Target, a CdiI immunity protein domain-containing protein from Cytophagales: MFNWLFGKKQKQLTKFEYYEKWDFYGLLDDLHIAEEMLKNKNSGYSGEFDSVEQFREALEDEIDWIEYNNKTDLTQIHQWFLPTGVWDDFAGPDGLELGNRISKRTSKWIKGTAEERKRQ

Starting binder, a 91-residue minibinder: MTLLELLEELLRRHPSLALEPDPDGDAFRLVRPRPGGRPRHRGMNVHDEDGRLVVLASADKSDEPELMTFDRDEDVDERNRAALEAVAAAD

Folding the sequences together gives this model.
Amino acid sequence: MFNWLFGKKQKQLTKFEYYEKWDFYGLLDDLHIAEEMLKNKNSGYSGEFDSVEQFREALEDEIDWIEYNNKTDLTQIHQWFLPTGVWDDFAGPDGLELGNRISKRTSKWIKGTAEERKRQ
Amino acid sequence: MTLLELLEELLRRHPSLALEPDPDGDAFRLVRPRPGGRPRHRGMNVHDEDGRLVVLASADKSDEPELMTFDRDEDVDERNRAALEAVAAAD
């Protein structure tokens, strides 16, 4: 999981690492679909955002951090896409399956792993 | 035909698709570029590991991808060719 290290040294990936990279790109594709769906919405708000466009812009920024700035902590994305999260407030029933898939996919990249929770 | 020759043929037959290097520079992704949007991943990753090519591919991205390995000069058999063609043809 050391992408900057692999970029400096050409290293054969393990089978686990191939599948991790596959999963990550699948998540990015889902996030891009979600951001595009918000462009077609006109109404709604949640406690965090006053408009769907404000949420879309925040999501776009977060995707850029993940894709182009090597952000590996996806807790914010995960929280937005929980069943009671911001996504549900704006996307409505048409976005339910996508939101659940994003929430599931992001769960392995969040801070506060089971080990961290045990220490607390 | 070798994997690289097959991929060249698939890109020629599907001009809406492209192979794009990932940010780490150790793999290529099959994508569909989109006007005014980000490219969509089209269910194939190709890794070049010192003369071996490792491919993960799925025509349905909700399914677990198949891992395939090829030498550079190895002919792609009919089964693997059909699988890769299905990925390129998927919507």

The site is mostly helical. At one end, target Tyr18, Tyr19, Trp22 and Tyr25 form an aromatic surface beside target Lys21, and the binder covers it with strands and adjoining loops. At the other, target Asp29, Glu36, Asp64 and Glu67 form an acidic surface that faces an arginine-rich binder loop. All structures here are modeled, and every effect on binding is a prediction drawn from them rather than a measurement. Each candidate is built from and compared with the reference, the best design up to that point, which is initially the starting binder.

The His41 to Phe candidate shows a large gain in predicted affinity. In the reference, this binder loop residue lies against target Trp22 and Asp29 and hydrogen bonds to the latter through its backbone. Phenylalanine keeps these contacts and also reaches target Tyr25, so a larger, less polar ring probably suits this aromatic surface better. Nearby, binder Arg38 gives up a hydrogen bond to target Tyr68 and gains contacts with target Glu35, Ile63 and the Glu60 backbone, which may also contribute. This candidate becomes the reference.

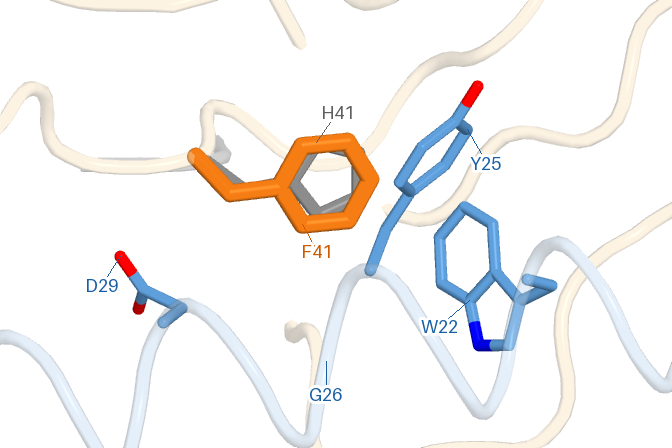
Binder His41 to Phe with target Trp22, Tyr25, Gly26 and Asp29, showing the old side chain in gray, the new one in orange and target residues in blue. Throughout, dashed lines are the polar contacts of just the one model drawn; only those that persist from model to model count as bonds in the text.

Computed against the reference, Arg38 to Asp is strongly negative for binding. The arginine extends from its loop to form salt bridges with target Glu35, Asp64 and Glu67, hydrogen bonds to the backbone of target Glu60, and rests against target His32 and Ile63. With aspartate, the binder cannot be placed reliably on the target. The likely cause is that a short, negative side chain both forfeits the salt bridges and repels the acidic cluster.

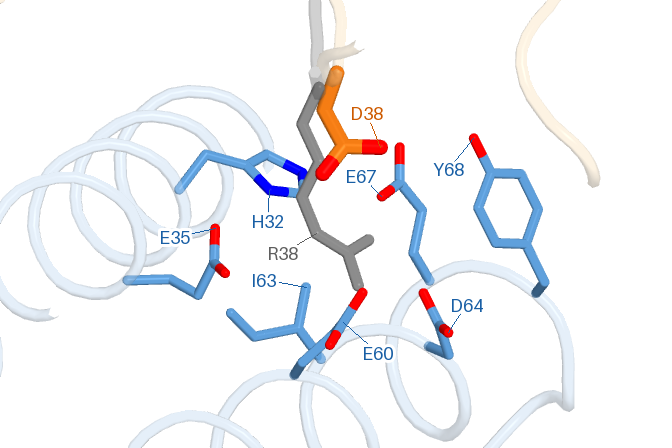
Binder Arg38 to Asp with target His32, Glu35, Glu60, Ile63, Asp64 and Glu67.

The Pro39 to Lys candidate is predicted to be a much weaker binder than the reference. Binder Pro39 sits against target His32 and makes a backbone hydrogen bond to it, whereas the candidate has no well-defined bound arrangement. Proline restricts the backbone, and a flexible lysine may leave the loop less able to present the arginines on either side.

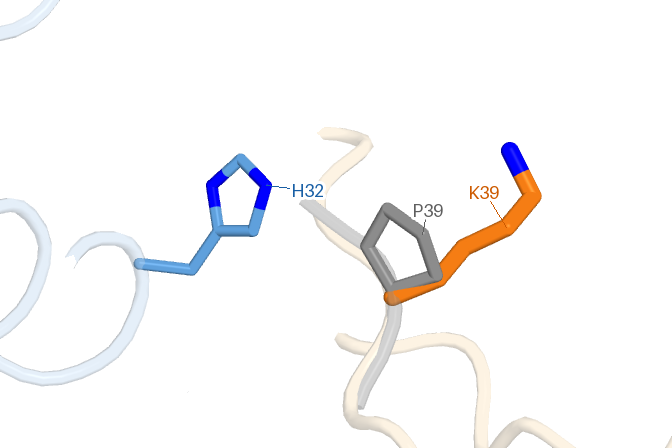
Binder Pro39 to Lys with target His32.

Introduced together, Asp22 to Met and Arg72 to Phe greatly loosen predicted binding. Both lie in binder loops. Methionine stays against target Tyr25 but loses the aspartate's hydrogen bond to it and the salt bridge to target Lys21, while Phe72 does not maintain the arginine's contact with target Phe6. Binder Asp26 also loses its salt bridge to target Lys21, and binder Arg38 parts from target Glu35 and Glu60. Lost charge pairing is a plausible cause, although the effects of the two substitutions cannot be separated.

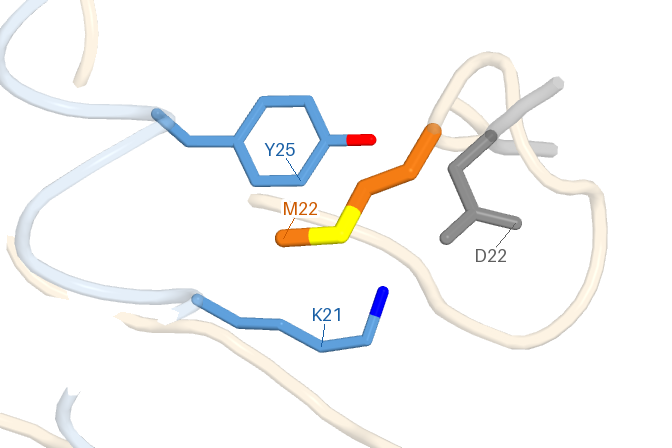
Binder Asp22 to Met with target Lys21 and Tyr25.

For Arg34 to Pro with Asn45 to Glu, the computed verdict is a large loss. Proline removes the binder loop's salt bridge to target Glu36. On the third strand, binder Asn45 contacts target Tyr25, whereas the glutamate lies against target Trp22. Salt bridges from binder Arg29 to target Glu67 and from binder Arg38 to target Glu35 also disappear. Both substitutions make the binder more negative near an acidic surface, and proline may distort the loop, so either could be responsible.

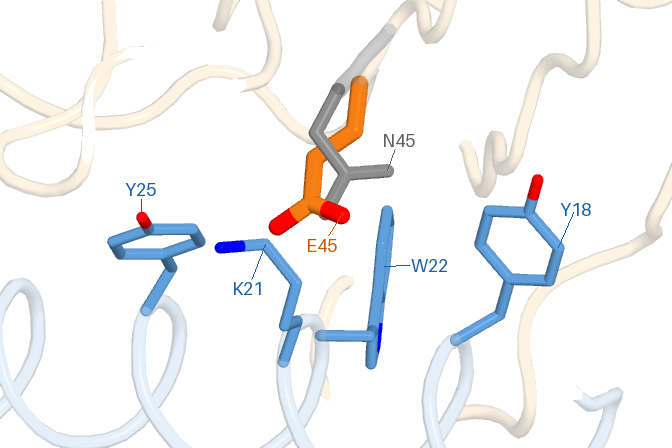
Binder Asn45 to Glu with target Tyr18, Lys21, Trp22 and Tyr25.

Between the reference and the candidate carrying Arg38 to Ser and Leu56 to Tyr, the better predicted binder is the reference, by a wide margin. No dependable complex emerges for the candidate. Serine has neither the reach nor the charge to engage the acidic cluster. Binder Leu56, on the fourth strand, fits among target Tyr18, Tyr19 and Trp22, where tyrosine may be too bulky. Loss of the arginine would explain both this result and that of Arg38 to Asp, but the tyrosine's share is unknown.

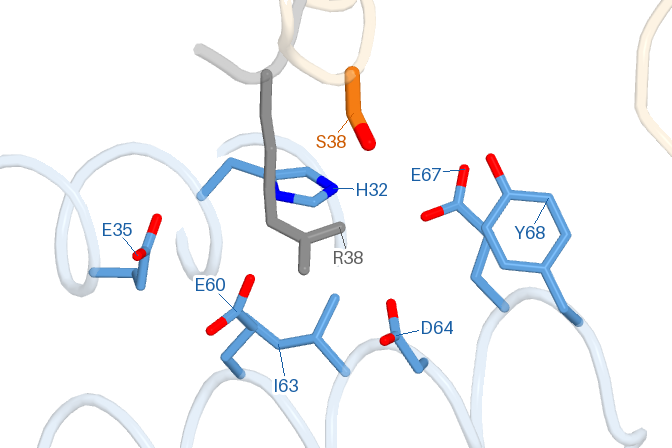
Binder Arg38 to Ser with target His32, Glu35, Glu60, Ile63, Asp64 and Glu67.

The His47 to Arg candidate loses predicted affinity. On the binder's third strand, histidine lies against target Tyr18 and Lys21. Arginine keeps the tyrosine contact, reaches target Leu13 and hydrogen bonds to the backbone of target Lys11, but it brings a positive charge close to target Lys21. Repulsion, or the loss of the compact ring's fit, may outweigh the new contacts.

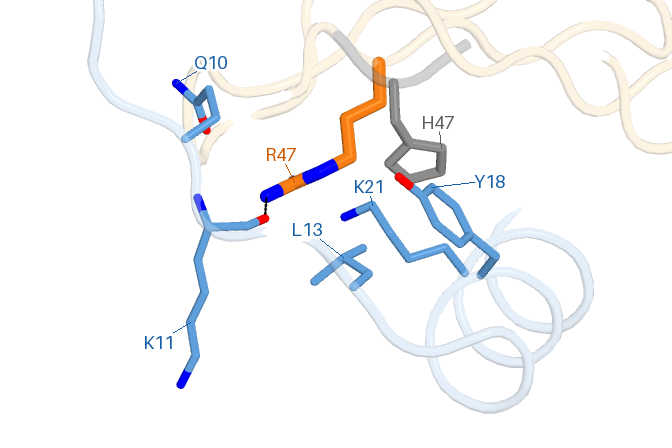
Binder His47 to Arg with target Gln10, Lys11, Leu13, Tyr18 and Lys21.

Computed against the reference, Arg34 to Tyr is negative for binding. The binder's arginine forms a salt bridge with target Glu36, which tyrosine only grazes. No other contact changes, suggesting that the charge pair itself is useful. Its removal could also account for part of the earlier loss involving proline at this position.

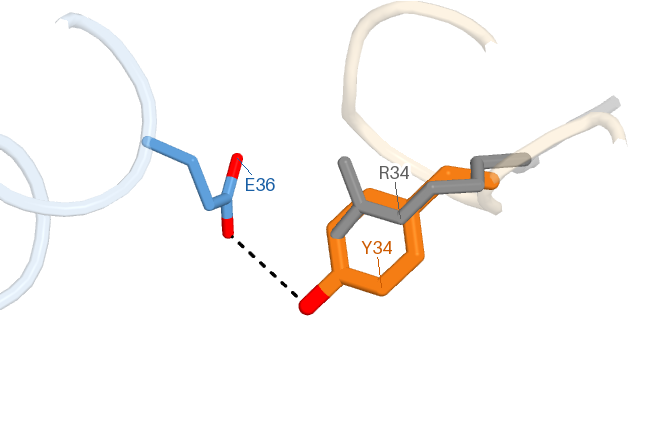
Binder Arg34 to Tyr with target Glu36.

The Phe28 to Gly candidate is predicted to be a stronger binder than the reference. The phenylalanine, on the binder's second strand, has no persistent contact with the target, and glycine only brushes target Trp4 and Tyr25. Elsewhere, binder Leu4 gains contact with target Phe2. Removing the ring may make room for the target's N-terminal segment, but these small changes do not establish a cause. Gly28 is carried forward with Phe41.

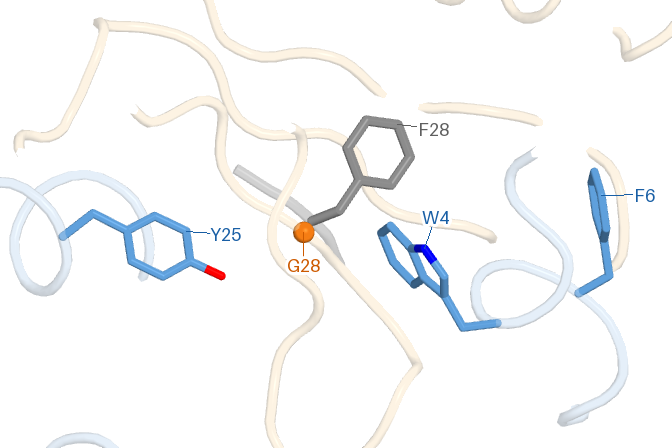
Binder Phe28 to Gly with target Trp4, Phe6 and Tyr25.

Introduced into this new reference, Glu8 to Val greatly loosens predicted binding. The glutamate, in the binder's first helix, lies against target Phe2, and the valine candidate has no reliable placement. Valine is shorter, branched near the backbone and less favorable in helices, so it may lose this contact or unsettle the helix despite being more hydrophobic.

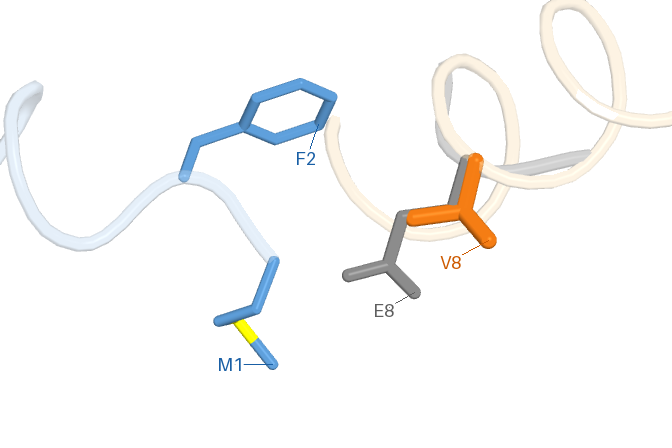
Binder Glu8 to Val, overlaid on the reference pose, with target Met1 and Phe2.

For Asp26 to Ser with Arg42 to Val, the computed verdict is a gain. Both are binder loop positions. In the current reference, Asp26 rests against target Gln10, as does the serine that replaces it, and neither residue at position 42 holds a steady target contact. Binder Glu49 gains a hydrogen bond to the backbone of target Leu13, while binder Leu4 leaves target Phe2. The contacts do not clearly explain the gain, and neither substitution can be credited alone. Both enter the reference.

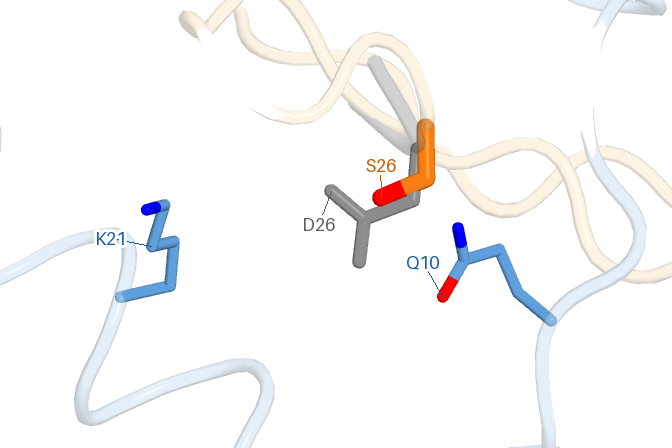
Binder Asp26 to Ser with target Gln10 and Lys21.

Between the reference and the Asp24 to Gln candidate, neither is clearly the better predicted binder. The backbone of binder Asp24 hydrogen bonds to target Lys8, whereas glutamine makes only a glancing contact with target Asn70. Binder Leu4 regains contact with target Phe2. The changes may offset each other, or this loop position may contribute little. The reference keeps Asp24.

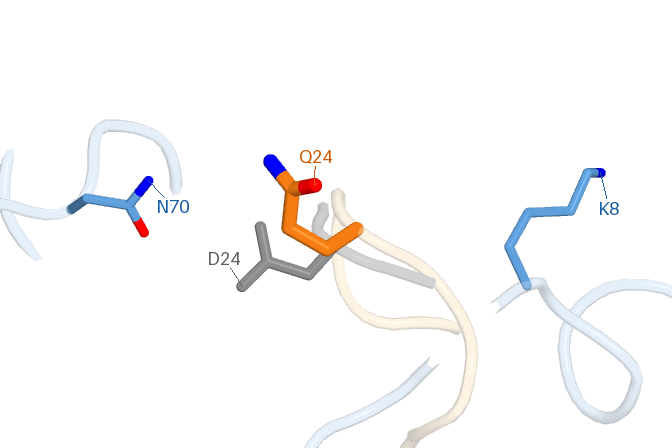
Binder Asp24 to Gln with target Lys8 and Asn70.

The Met44 to Leu candidate shows a large loss of predicted affinity. The methionine, on the binder's third strand, makes only marginal contact with target Trp22, yet leucine leaves the complex poorly defined. Direct contacts do not explain so large an effect. The unbranched methionine may support the local shape of the binder in a way that leucine cannot.

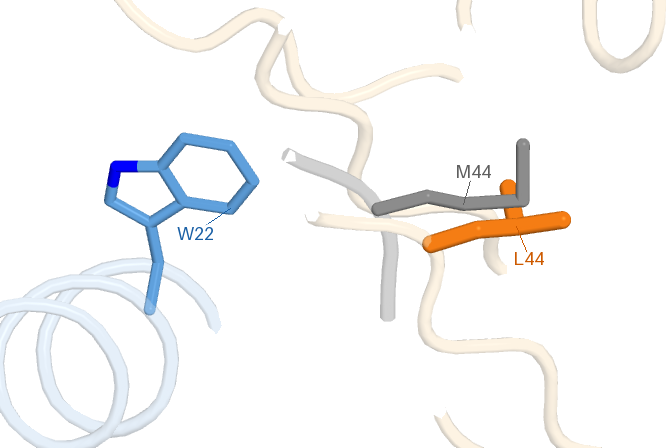
Binder Met44 to Leu, overlaid on the reference pose, with target Trp22.

Computed against the reference, Leu4 to Met with Arg52 to Tyr is strongly negative for binding. Binder Leu4, in the first helix, rests on target Phe6, and binder Arg52, on the fourth strand, just reaches target Gln12. The candidate gives no trustworthy bound structure in which to examine new contacts. Altered helix packing or a change in the strand could be responsible, and the pair does not distinguish them.

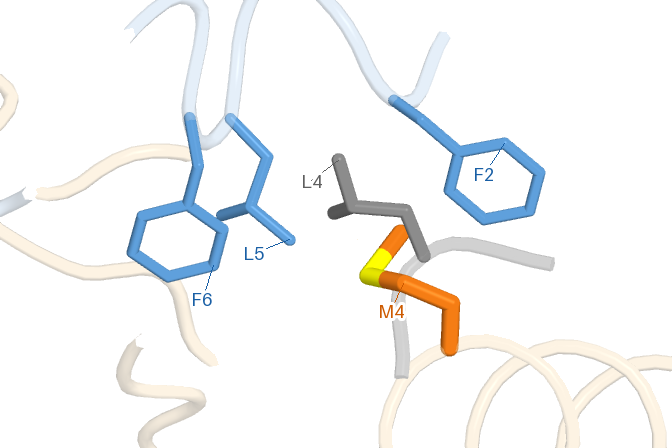
Binder Leu4 to Met with target Phe2, Leu5 and Phe6.

Built from the reference that now includes Ser26, Gly28 and Val42, the His47 to Arg candidate is predicted to be much the weaker binder. Arginine again contacts target Leu13 and Tyr18, this time hydrogen bonding to the leucine's backbone, and again loses the histidine's packing against target Lys21. No close approach of like charges appears at this position now, so repulsion alone is unlikely to explain both results. Loss of the histidine's fit between target Tyr18 and Lys21 is consistent with both.

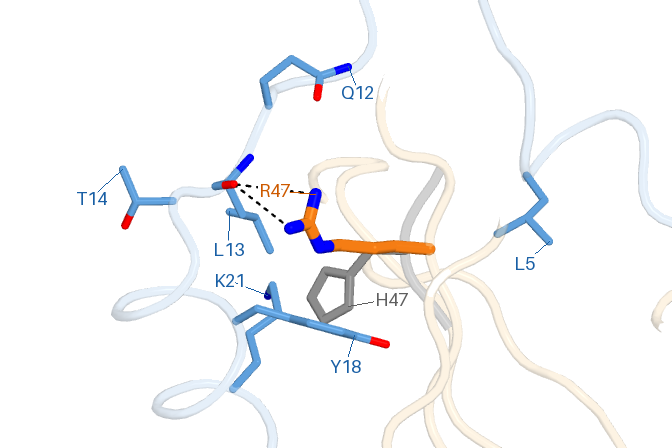
Binder His47 to Arg with target Leu5, Gln12, Leu13, Thr14, Tyr18 and Lys21.

Introduced into the reference, Glu20 to Asp leaves predicted binding about the same. The glutamate, on the binder's first strand, hydrogen bonds to target Tyr68 but sits near the negative charge of target Glu67. The shorter aspartate keeps neither interaction, so relief of repulsion may balance the lost bond. The reference keeps Glu20.

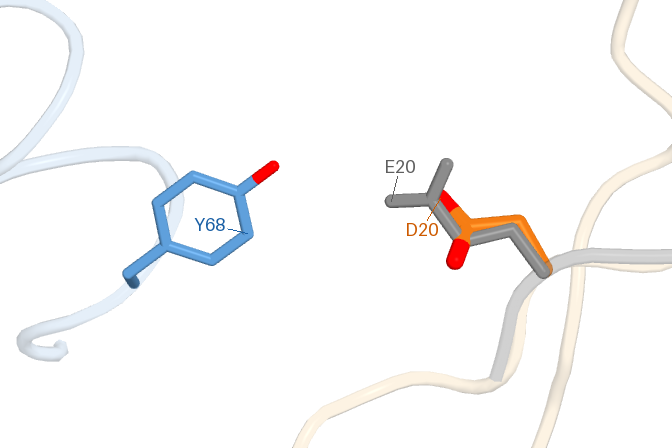
Binder Glu20 to Asp with target Tyr68.

The best design in the series combines Asp26 to Ser, Phe28 to Gly, His41 to Phe and Arg42 to Val. It ranks far above the starting binder in predicted binding, and its interface is modeled with confidence.

Final binder: MTLLELLEELLRRHPSLALEPDPDGSAGRLVRPRPGGRPRFVGMNVHDEDGRLVVLASADKSDEPELMTFDRDEDVDERNRAALEAVAAAD

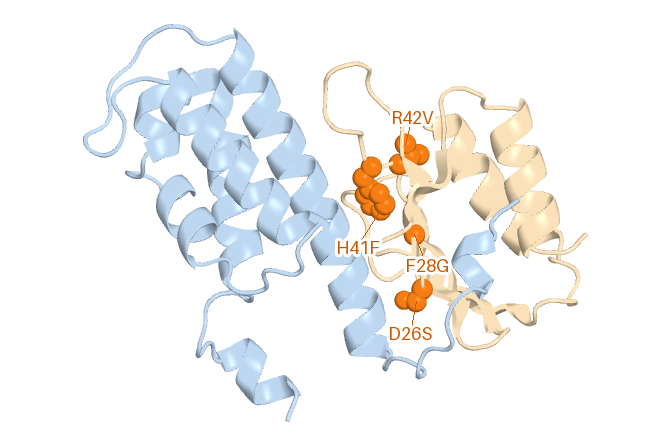
The final complex, with the target in pale blue, the binder in pale orange and side chains that differ from the start as orange spheres.

The predictions favor a binder that meets the target's aromatic surface with well-fitted rings and its acidic surface with positive charge. On the aromatic side, they prefer phenylalanine at binder position 41, against target Trp22 and Tyr25, and histidine at position 47, against target Tyr18 and Lys21. On the acidic side, they prefer binder Arg38 facing target Glu35, Asp64 and Glu67, binder Pro39 against target His32, and binder Arg34 paired with target Glu36. Single substitutions also support binder Glu8, Gly28 and Met44, for less certain reasons. Support for hydrophobic Leu4 and Leu56, acidic Asp22, neutral Asn45, and Ser26 with Val42 in the binder comes only from paired substitutions, while positions 20 and 24 tolerate the replacements tried. The changes to avoid, according to the predictions, are removing positive charge at binder positions 34 and 38, giving up the proline at 39, placing arginine at 47, and treating a residue such as binder Met44 as freely replaceable because it scarcely meets the target.